# A nanobody against an ArsR family regulator

The target is an ArsR family transcriptional regulator from Bacteroidota.

Target sequence: MNTKKHLPMCGTQIDRATRMVRAYKHPNRYEIIGRLLRHGKLSSGEIASYLKLEEHYISEQLDILCRNGLVTVEGFGEQRYFAANEARLQVLKKCVAVFNNSASN

Starting nanobody, numbered sequentially along the chain: QVQLVESGGGLVQAGDSLTLSCAASGRTDSVDSMGWFRQHPGKEREFVASIILFFGFTYYADSVKGRFTISRDDVKNMVYLQMNSLKPEDTAVYYCAASNSLRLADRPERYDYWGQGTQVTVSS

Structure prediction before any mutation:
């Protein structure tokens, strides 16, 4: 017997967790996060250079990551730099762990 | 706390392969990254490889890139360093290290837990 009671996640919290996981799972967004975790903060041009992809496309992927809190931005205009949101990535890790535990039951 | 135990070190010939293992125990759910460092006689520890466990990102020192591979086995709670095409210059004490941080860190001060080390000796 093991009835570990958790406070229930509401529908809005589940939706946010699901969108965050989907934002992470895309191959190019995964690689963007990896580069940021290695190098700290990078511009969209630097990320585009590392991944050998068009900068406009990288900017679109960065927008998705930022909207879901996985990446932060600082700076202004053409001197914007992006960094992985480590605290939010910890939340993502915990969300996946919760889903796996629920699936095991 | 987290305990790390290395194994697999030994004496080999140049050109041989060797696999180091690191078993992590204790409160491992808080460990986000692990790495391998090595220390040549009279020198400071130098970075070899690192991995972010959940996300799978890896990073290697230039001197081992293409020859060494870091990997993990979640079921056995193990991290490995596969070392191919070994050279006498790879002779060192190899240390496993772990961190509570989601960073591909290449500096020893970024790691919170350390193993005791295992000797690798590559003779010509």
């Amino acid at each position: 017997m093991n009835t570990k009671k958790h406070l229930p996640m509401c529908g809005t919290q589940i939706d946010r967790a699901t969108r965050m996981v989907r934002a992470y799972k895309h191959p190019n967004r995964y690689e963007i996060i990896g580069r940021l975790l290695r190098h700290g903060k990078l511009s969209s041009g630097e990320i585009a250079s590392y991944l050998k992809l068009e900068e406009h496309y990288i900017s679109e992927q960065l927008d998705i990551l930022c909207r879901n809190g996985l990446v932060t931005v600082e700076g202004f205009g053409e001197q914007r730099y992006f960094a992985a949101n480590e605290a939010r990535l910890q939340v993502l890790k915990k969300c996946v762990a919760v889903f796996n535990n629920s699936a095991s039951n | 706390q987290v305990q790390l135990v290395e194994s697999g070190g030994g004496l080999v010939q140049a050109g041989d392969s060797l696999t180091l293992s690191c078993a992590a125990s204790g409160r491992t759910d808080s460990v986000d990254s692990m790495g391998w460092f090595r220390q040549h006689p009279g020198k400071e520890r130098e970075f070899v490889a690192s991995i972010i466990l959940f996300f799978g990102f890896t990073y290697y020192a230039d001197s081992v890139k293409g020859r060494f591979t870091i990997s993990r086995d979640d079921v056995k709670n193990m991290v490995y360093l596969q070392m191919n095409s070994l050279k006498p210059e790879d002779t060192a004490v190899y240390y496993c290290a772990a961190s509570n941080s989601l960073r591909l860190a290449d500096r020893p001060e970024r790691y919170d837990y350390w193993g005791q080390g295992t000797q690798v000796t590559v003779s010509s």

Every structure and every effect on binding described here is computed, not measured.

## Contacts around the target's Leu89 and Gln90

Round 1 makes two changes to the nanobody, Phe55Tyr in CDR2 and Leu102Phe in CDR3, and together they are predicted to boost binding. Like the phenylalanine before it, Tyr55 rests against the target's Tyr24, Leu89 and Leu92 and hydrogen-bonds to Tyr30 through its backbone. Its hydroxyl adds a bond to the backbone of Leu89. Phe102 keeps the leucine's contacts with target Leu89 and Gln90, and touches Lys93 in place of Glu86. Either change could be responsible, and both enter the incumbent, the best design so far.

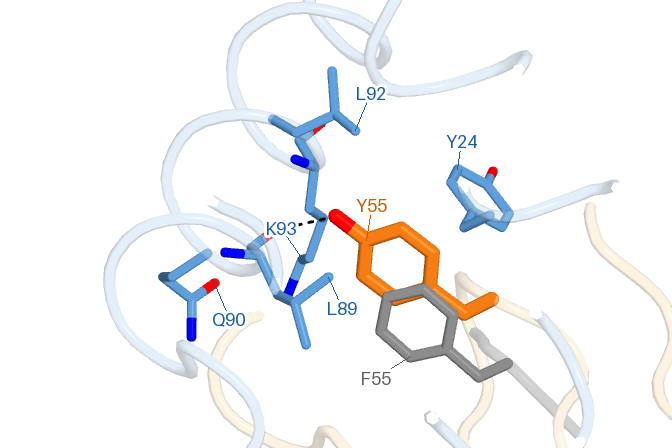
Phe55Tyr beside target Tyr24, Leu89, Leu92 and Lys93, with the old side chain gray, the new one orange and target residues blue. Dashes in these pictures mark polar contacts in a single prediction; the description keeps to bonds found in a majority of the models.

Round 2 changes Asp32 in CDR1 to asparagine, and predicted affinity rises. The aspartate hydrogen-bonds to target Gln90 and forms a salt bridge with Lys93, whereas Asn32 hydrogen-bonds to both. A neutral amide can donate as well as accept, and it costs less to shield from water than a carboxylate, which may outweigh the lost salt bridge. Asp32Asn is carried forward.

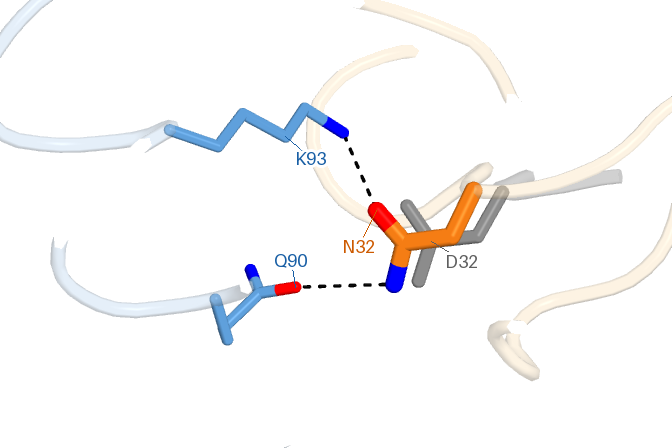
Asp32Asn with target Gln90 and Lys93.

## The surface from target Tyr30 to Arg38

In round 3, Ile52Leu in CDR2 and Asp106Thr in CDR3 give a far poorer predicted binder. Leu52 sits more firmly against target Leu37, which the isoleucine only grazes. Thr106, however, has no lasting contact with the target, so the aspartate's salt bridge to Arg38 is gone. The nanobody's Asn32 also loses its bond to Gln90. Removing the acid opposite an arginine is a plausible cause, though the pairing leaves this unproven. Neither change is kept.

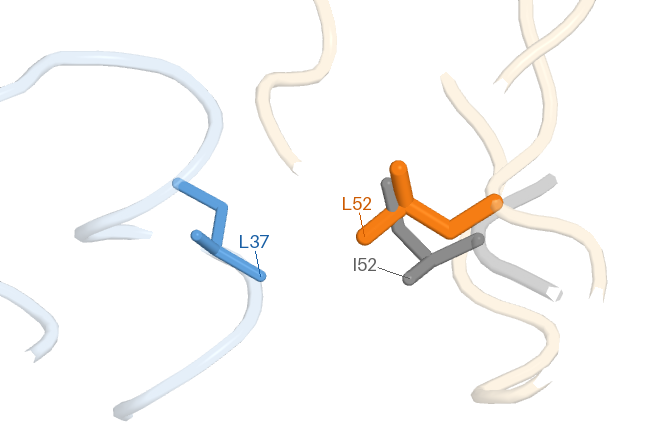
Ile52Leu next to target Leu37.

Round 4 tries Gly56Tyr in CDR2, and the predicted effect is negative. Position 56 still hydrogen-bonds to target Tyr30 through its backbone, but the new ring finds no partner, and the neighbouring Phe57 loses its own backbone bond to Tyr30. Glycine allows backbone angles that are difficult for other residues, and this loop may depend on them. Gly56 stays.

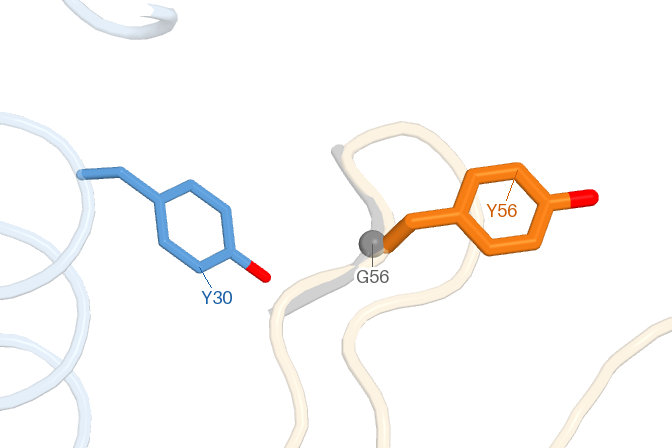
Gly56Tyr near target Tyr30.

With Phe57Asn and Tyr59Lys, both in CDR2, predicted affinity falls in round 5. The Phe57 ring spans target Tyr30, Ile33, Gly34 and Leu37, while the smaller Asn57 holds on to Tyr30 alone. Lys59 gives up most of the tyrosine's contact with target Arg38 and brings a like charge near it. Elsewhere in the nanobody, Ser101 gains a hydrogen bond to target Glu86, but Asp106 loses its salt bridge. Both reduced packing and charge repulsion could contribute, and the incumbent stands.

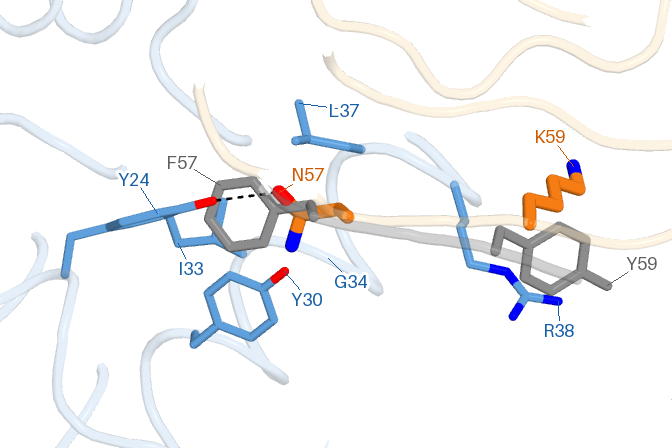
Phe57Asn and Tyr59Lys with target Tyr30, Ile33, Gly34, Leu37 and Arg38.

Round 6 combines Ile52Phe with Tyr55Lys, which is predicted to diminish binding sharply. The variant has no reliable modelled placement on the target, so its contacts cannot be read. In the incumbent, Tyr55 lies among target Tyr24, Leu89 and Leu92 and now bonds to the backbones of both Leu89 and Lys93. A lysine probably suits that largely nonpolar site badly, and a ring at 52 might also crowd target Leu37. Both changes are dropped.

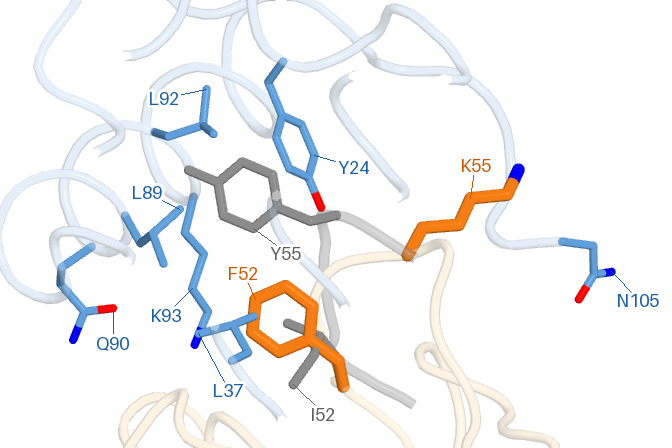
Ile52Phe and Tyr55Lys with target Tyr24, Leu37, Leu89, Leu92 and Lys93.

## CDR1 and the aromatic positions 57 and 102

Round 7 introduces Asn32Ile and Phe102Pro, and the predicted effect is strongly negative. No dependable binding arrangement emerges. Isoleucine cannot reproduce the amide's hydrogen bonds to target Gln90 and Lys93. Proline constrains the CDR3 backbone and removes a ring that, in the incumbent, covers target Glu86, Leu89 and Gln90. Either could undermine the contact with this helix, and the pair is discarded.

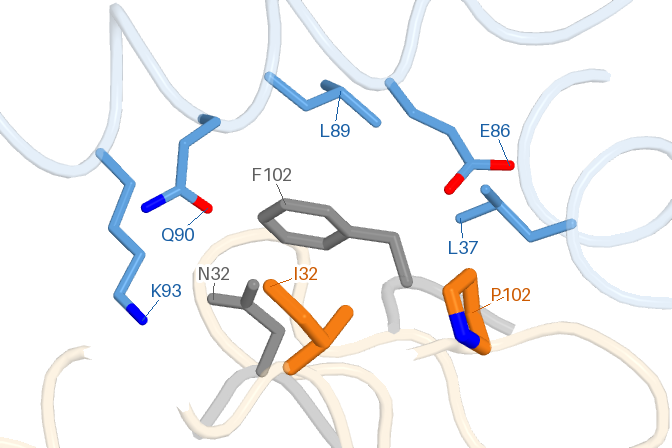
Asn32Ile and Phe102Pro laid onto the earlier design's pose, with target Glu86, Leu89, Gln90 and Lys93.

Asn32Val and Phe57Met, in round 8, also yield a much poorer predicted binder whose position on the target is uncertain. Valine is close to asparagine in size but offers no polar group to target Gln90 or Lys93. Methionine remains nonpolar, yet replaces the flat ring over target Tyr30, Ile33, Gly34 and Leu37 with a flexible chain. The two effects cannot be separated, and the incumbent is unchanged.

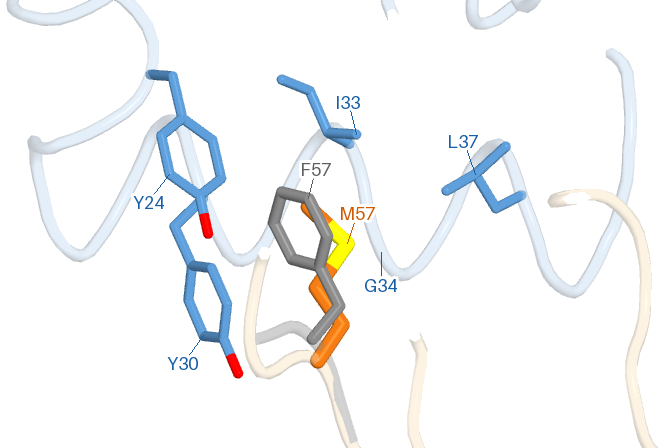
Phe57Met with target Tyr24, Tyr30, Ile33, Gly34 and Leu37.

Round 9 makes the CDR1 change Asp29Leu, and predicted affinity stays about level. The aspartate only brushes target Gln90 and Lys93, and the leucine only brushes Lys93. This side chain seems too peripheral for its charge to matter much. The incumbent keeps Asp29.

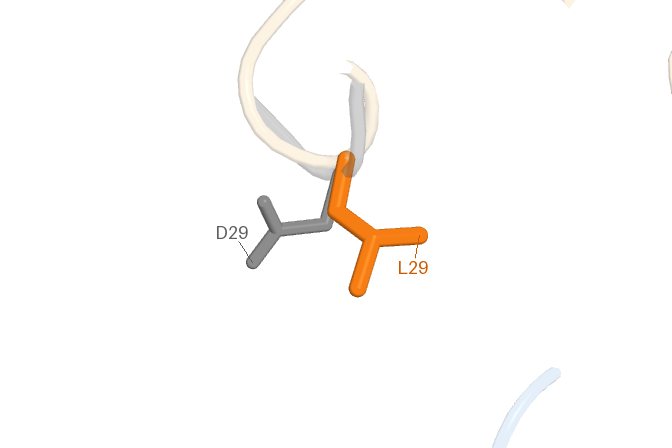
Asp29Leu, with no target residue close enough to be drawn.

In round 10, Phe57Thr and Phe102Tyr make predicted affinity fall steeply. Tyr102 preserves the packing against target Glu86, Leu89 and Gln90 and adds hydrogen bonds to Glu86 and Gln90. Thr57 gains a bond to target Tyr24 and stays on Tyr30, but no longer reaches Ile33, Gly34 or Leu37, although the nanobody's Ile52 moves against Leu37. The new hydrogen bonds may be poor compensation for uncovering nonpolar surface, as Asn57 also does. Neither change is adopted.

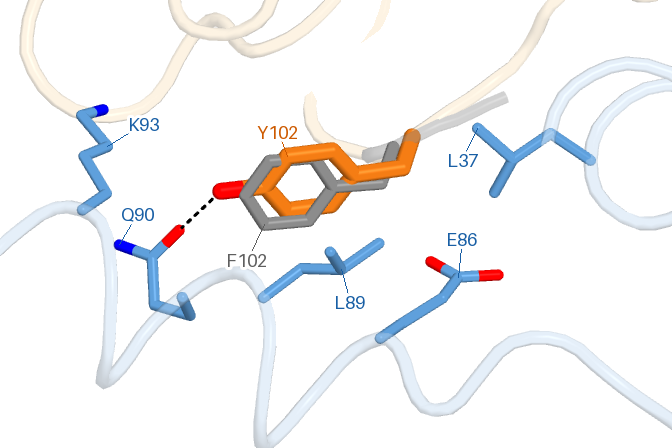
Phe102Tyr with target Leu37, Glu86, Leu89, Gln90 and Lys93.

Round 11 pairs Leu53Val with Phe57His in CDR2, and the result is a better predicted binder. His57 retains the phenylalanine's packing on target Tyr30, Ile33, Gly34 and Leu37, along with its backbone bond to Tyr30, and adds a hydrogen bond to Tyr24. Unlike threonine, the imidazole ring supplies that polar contact while still covering the patch. Position 53 has no persistent target contact with either residue, so histidine is the likelier contributor, but valine could act through the loop's shape. Both join the incumbent.

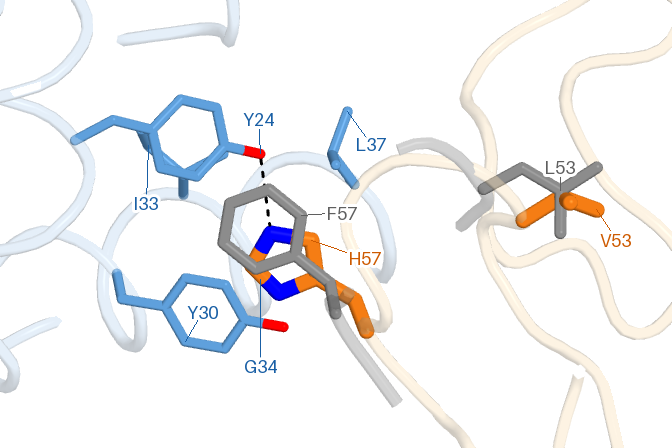
Leu53Val and Phe57His with target Tyr24, Tyr30, Ile33, Gly34 and Leu37.

Round 12 brings His57Tyr and Phe102Arg, which are predicted to diminish binding greatly. Tyr57 still covers the same patch and bonds to target Tyr24. Arg102 forms a salt bridge with target Glu86 but gives up the ring's packing on Glu86, Leu89 and Gln90. The nanobody shifts on the target: CDR2 picks up contacts through Phe54, Tyr55 and Tyr59, while in CDR1 Asn32 loses its bonds to target Gln90 and Lys93, and Asp29 loses a backbone bond to Lys93. Either the larger ring at 57 or the missing ring at 102 might drive the shift. The incumbent remains.

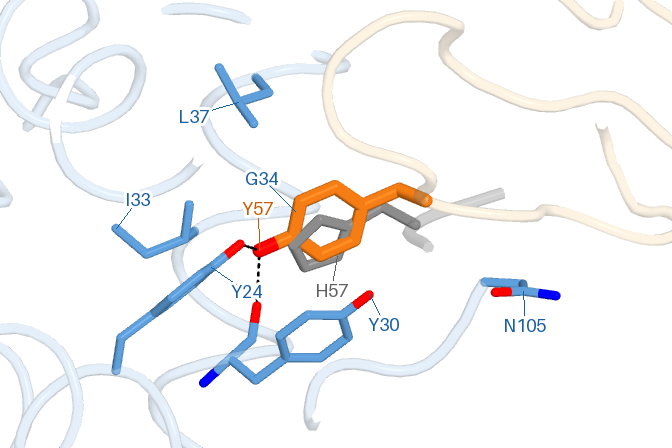
His57Tyr with target Tyr24, Tyr30, Ile33, Gly34 and Leu37.

For Asp29Leu with Asn32Arg, in round 13, the predicted effect is heavily negative, and the complex cannot be modelled with confidence. Asp29Leu alone made little difference in an earlier incumbent, which points toward Arg32. In place of a compact amide bonded to target Gln90 and Lys93, it puts a long, positive side chain near the lysine. Both changes are set aside.

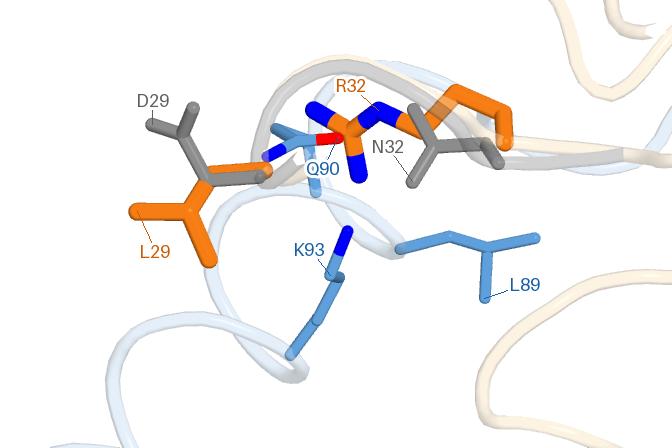
Asp29Leu and Asn32Arg laid onto the earlier design's pose, with target Leu89, Gln90 and Lys93.

## The CDR2 tip at target Tyr24, Leu89 and Leu92

Round 14 tests Tyr55Leu alone, and predicted affinity falls. Leu55 still nestles against target Tyr24, Leu89 and Leu92, and its backbone bonds to Tyr24 as well as Tyr30. It cannot make the hydroxyl's bonds to the backbones of Leu89 and Lys93. Nearby contacts rearrange, with the nanobody's Phe54 reaching target Ala97 and its Leu104 replacing Arg103 against target Leu37. Nonpolar bulk thus seems to do only part of the job of a ring tipped with a hydroxyl. Tyr55 is retained.

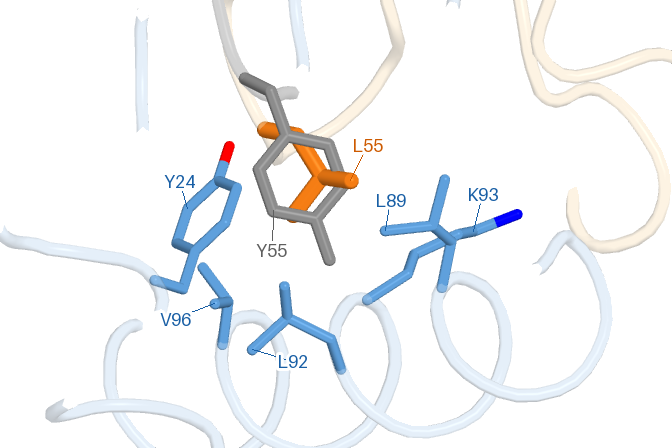
Tyr55Leu with target Tyr24, Leu89, Leu92, Lys93 and Val96.

Round 15 applies Tyr55Asp and Gly56His, giving a far poorer predicted binder. Asp55 contacts target Tyr24 and Tyr30 but no longer reaches Leu89, Leu92 or Lys93, and His56, like the glycine, only skims Tyr30. A few contacts form elsewhere, while the nanobody's Phe54 leaves target Val96, His57 leaves Leu37, and Asp106 loses its salt bridge to Arg38. A short, charged side chain probably fills the tyrosine's site poorly, and replacing the glycine may add strain. The pair is not kept.

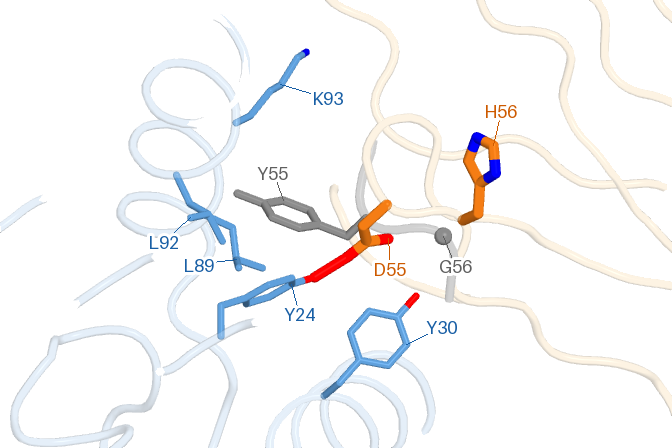
Tyr55Asp and Gly56His with target Tyr24, Tyr30, Leu89, Leu92 and Lys93.

In round 16, Phe54Asp and Tyr55Asp are predicted to diminish binding severely, and no credible bound arrangement is found. In the incumbent, Phe54 lies against target Lys93 and Val96, beside the site Tyr55 occupies. The aspartates remove both rings and present adjacent negative charges to a mostly nonpolar surface, a cost that the nearby lysine apparently cannot offset. The incumbent stands.

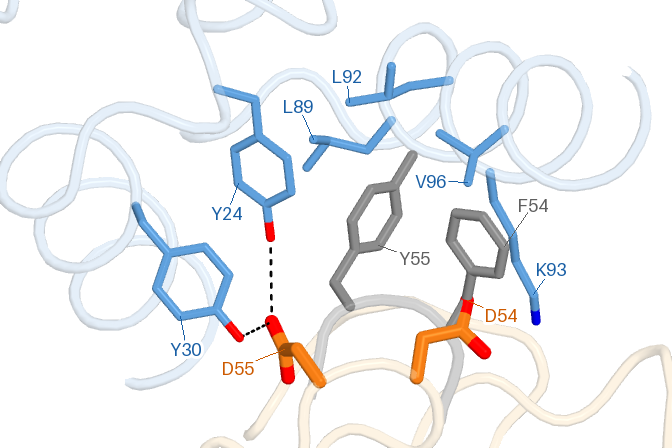
Phe54Asp and Tyr55Asp with target Tyr24, Leu89, Leu92, Lys93 and Val96.

## The whole interface

The best design overall comes from round 11 and carries Asp32Asn, Leu53Val, Phe55Tyr, Phe57His and Leu102Phe. It is a far better predicted binder than the starting nanobody, and its interface is modelled with confidence.

Final sequence: QVQLVESGGGLVQAGDSLTLSCAASGRTDSVNSMGWFRQHPGKEREFVASIIVFYGHTYYADSVKGRFTISRDDVKNMVYLQMNSLKPEDTAVYYCAASNSFRLADRPERYDYWGQGTQVTVSS

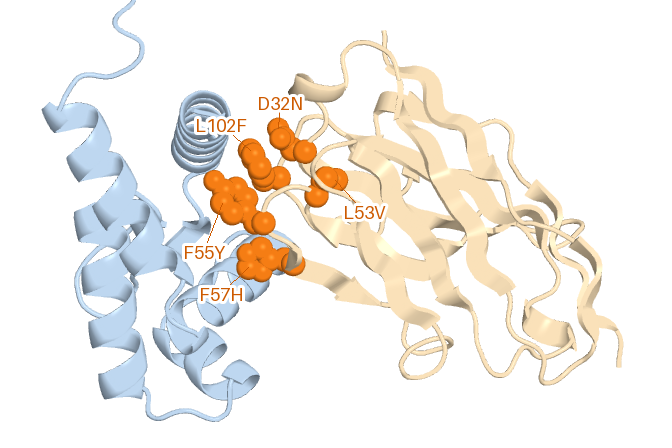
The whole final complex, with the target pale blue, the nanobody pale orange and side chains that differ from the start as orange spheres.

The predictions favor a set of rings laid against the target's helices. In CDR2, Phe54 covers target Lys93 and Val96, and Tyr55 fills the site formed by Tyr24, Leu89 and Leu92 while bonding to the helix backbone. His57 spans target Tyr30, Ile33, Gly34 and Leu37 and bonds to Tyr24. Between these rings, glycine is preferred at 56. In CDR3, Phe102 covers target Glu86, Leu89 and Gln90.

Around this core, the predictions favor a compact, neutral amide at 32 for target Gln90 and Lys93. The preferred designs also keep Tyr59 and an acid at 106 facing target Arg38, while the side chain at 29 appears to matter little.

The changes to avoid, though most were tested only in pairs, are charges at 54 or 55, small side chains at 57, nonpolar or long positive residues at 32, and loss of the ring at 102. In these models, a new hydrogen bond or salt bridge tends to accompany better predicted binding only when the existing packing is preserved.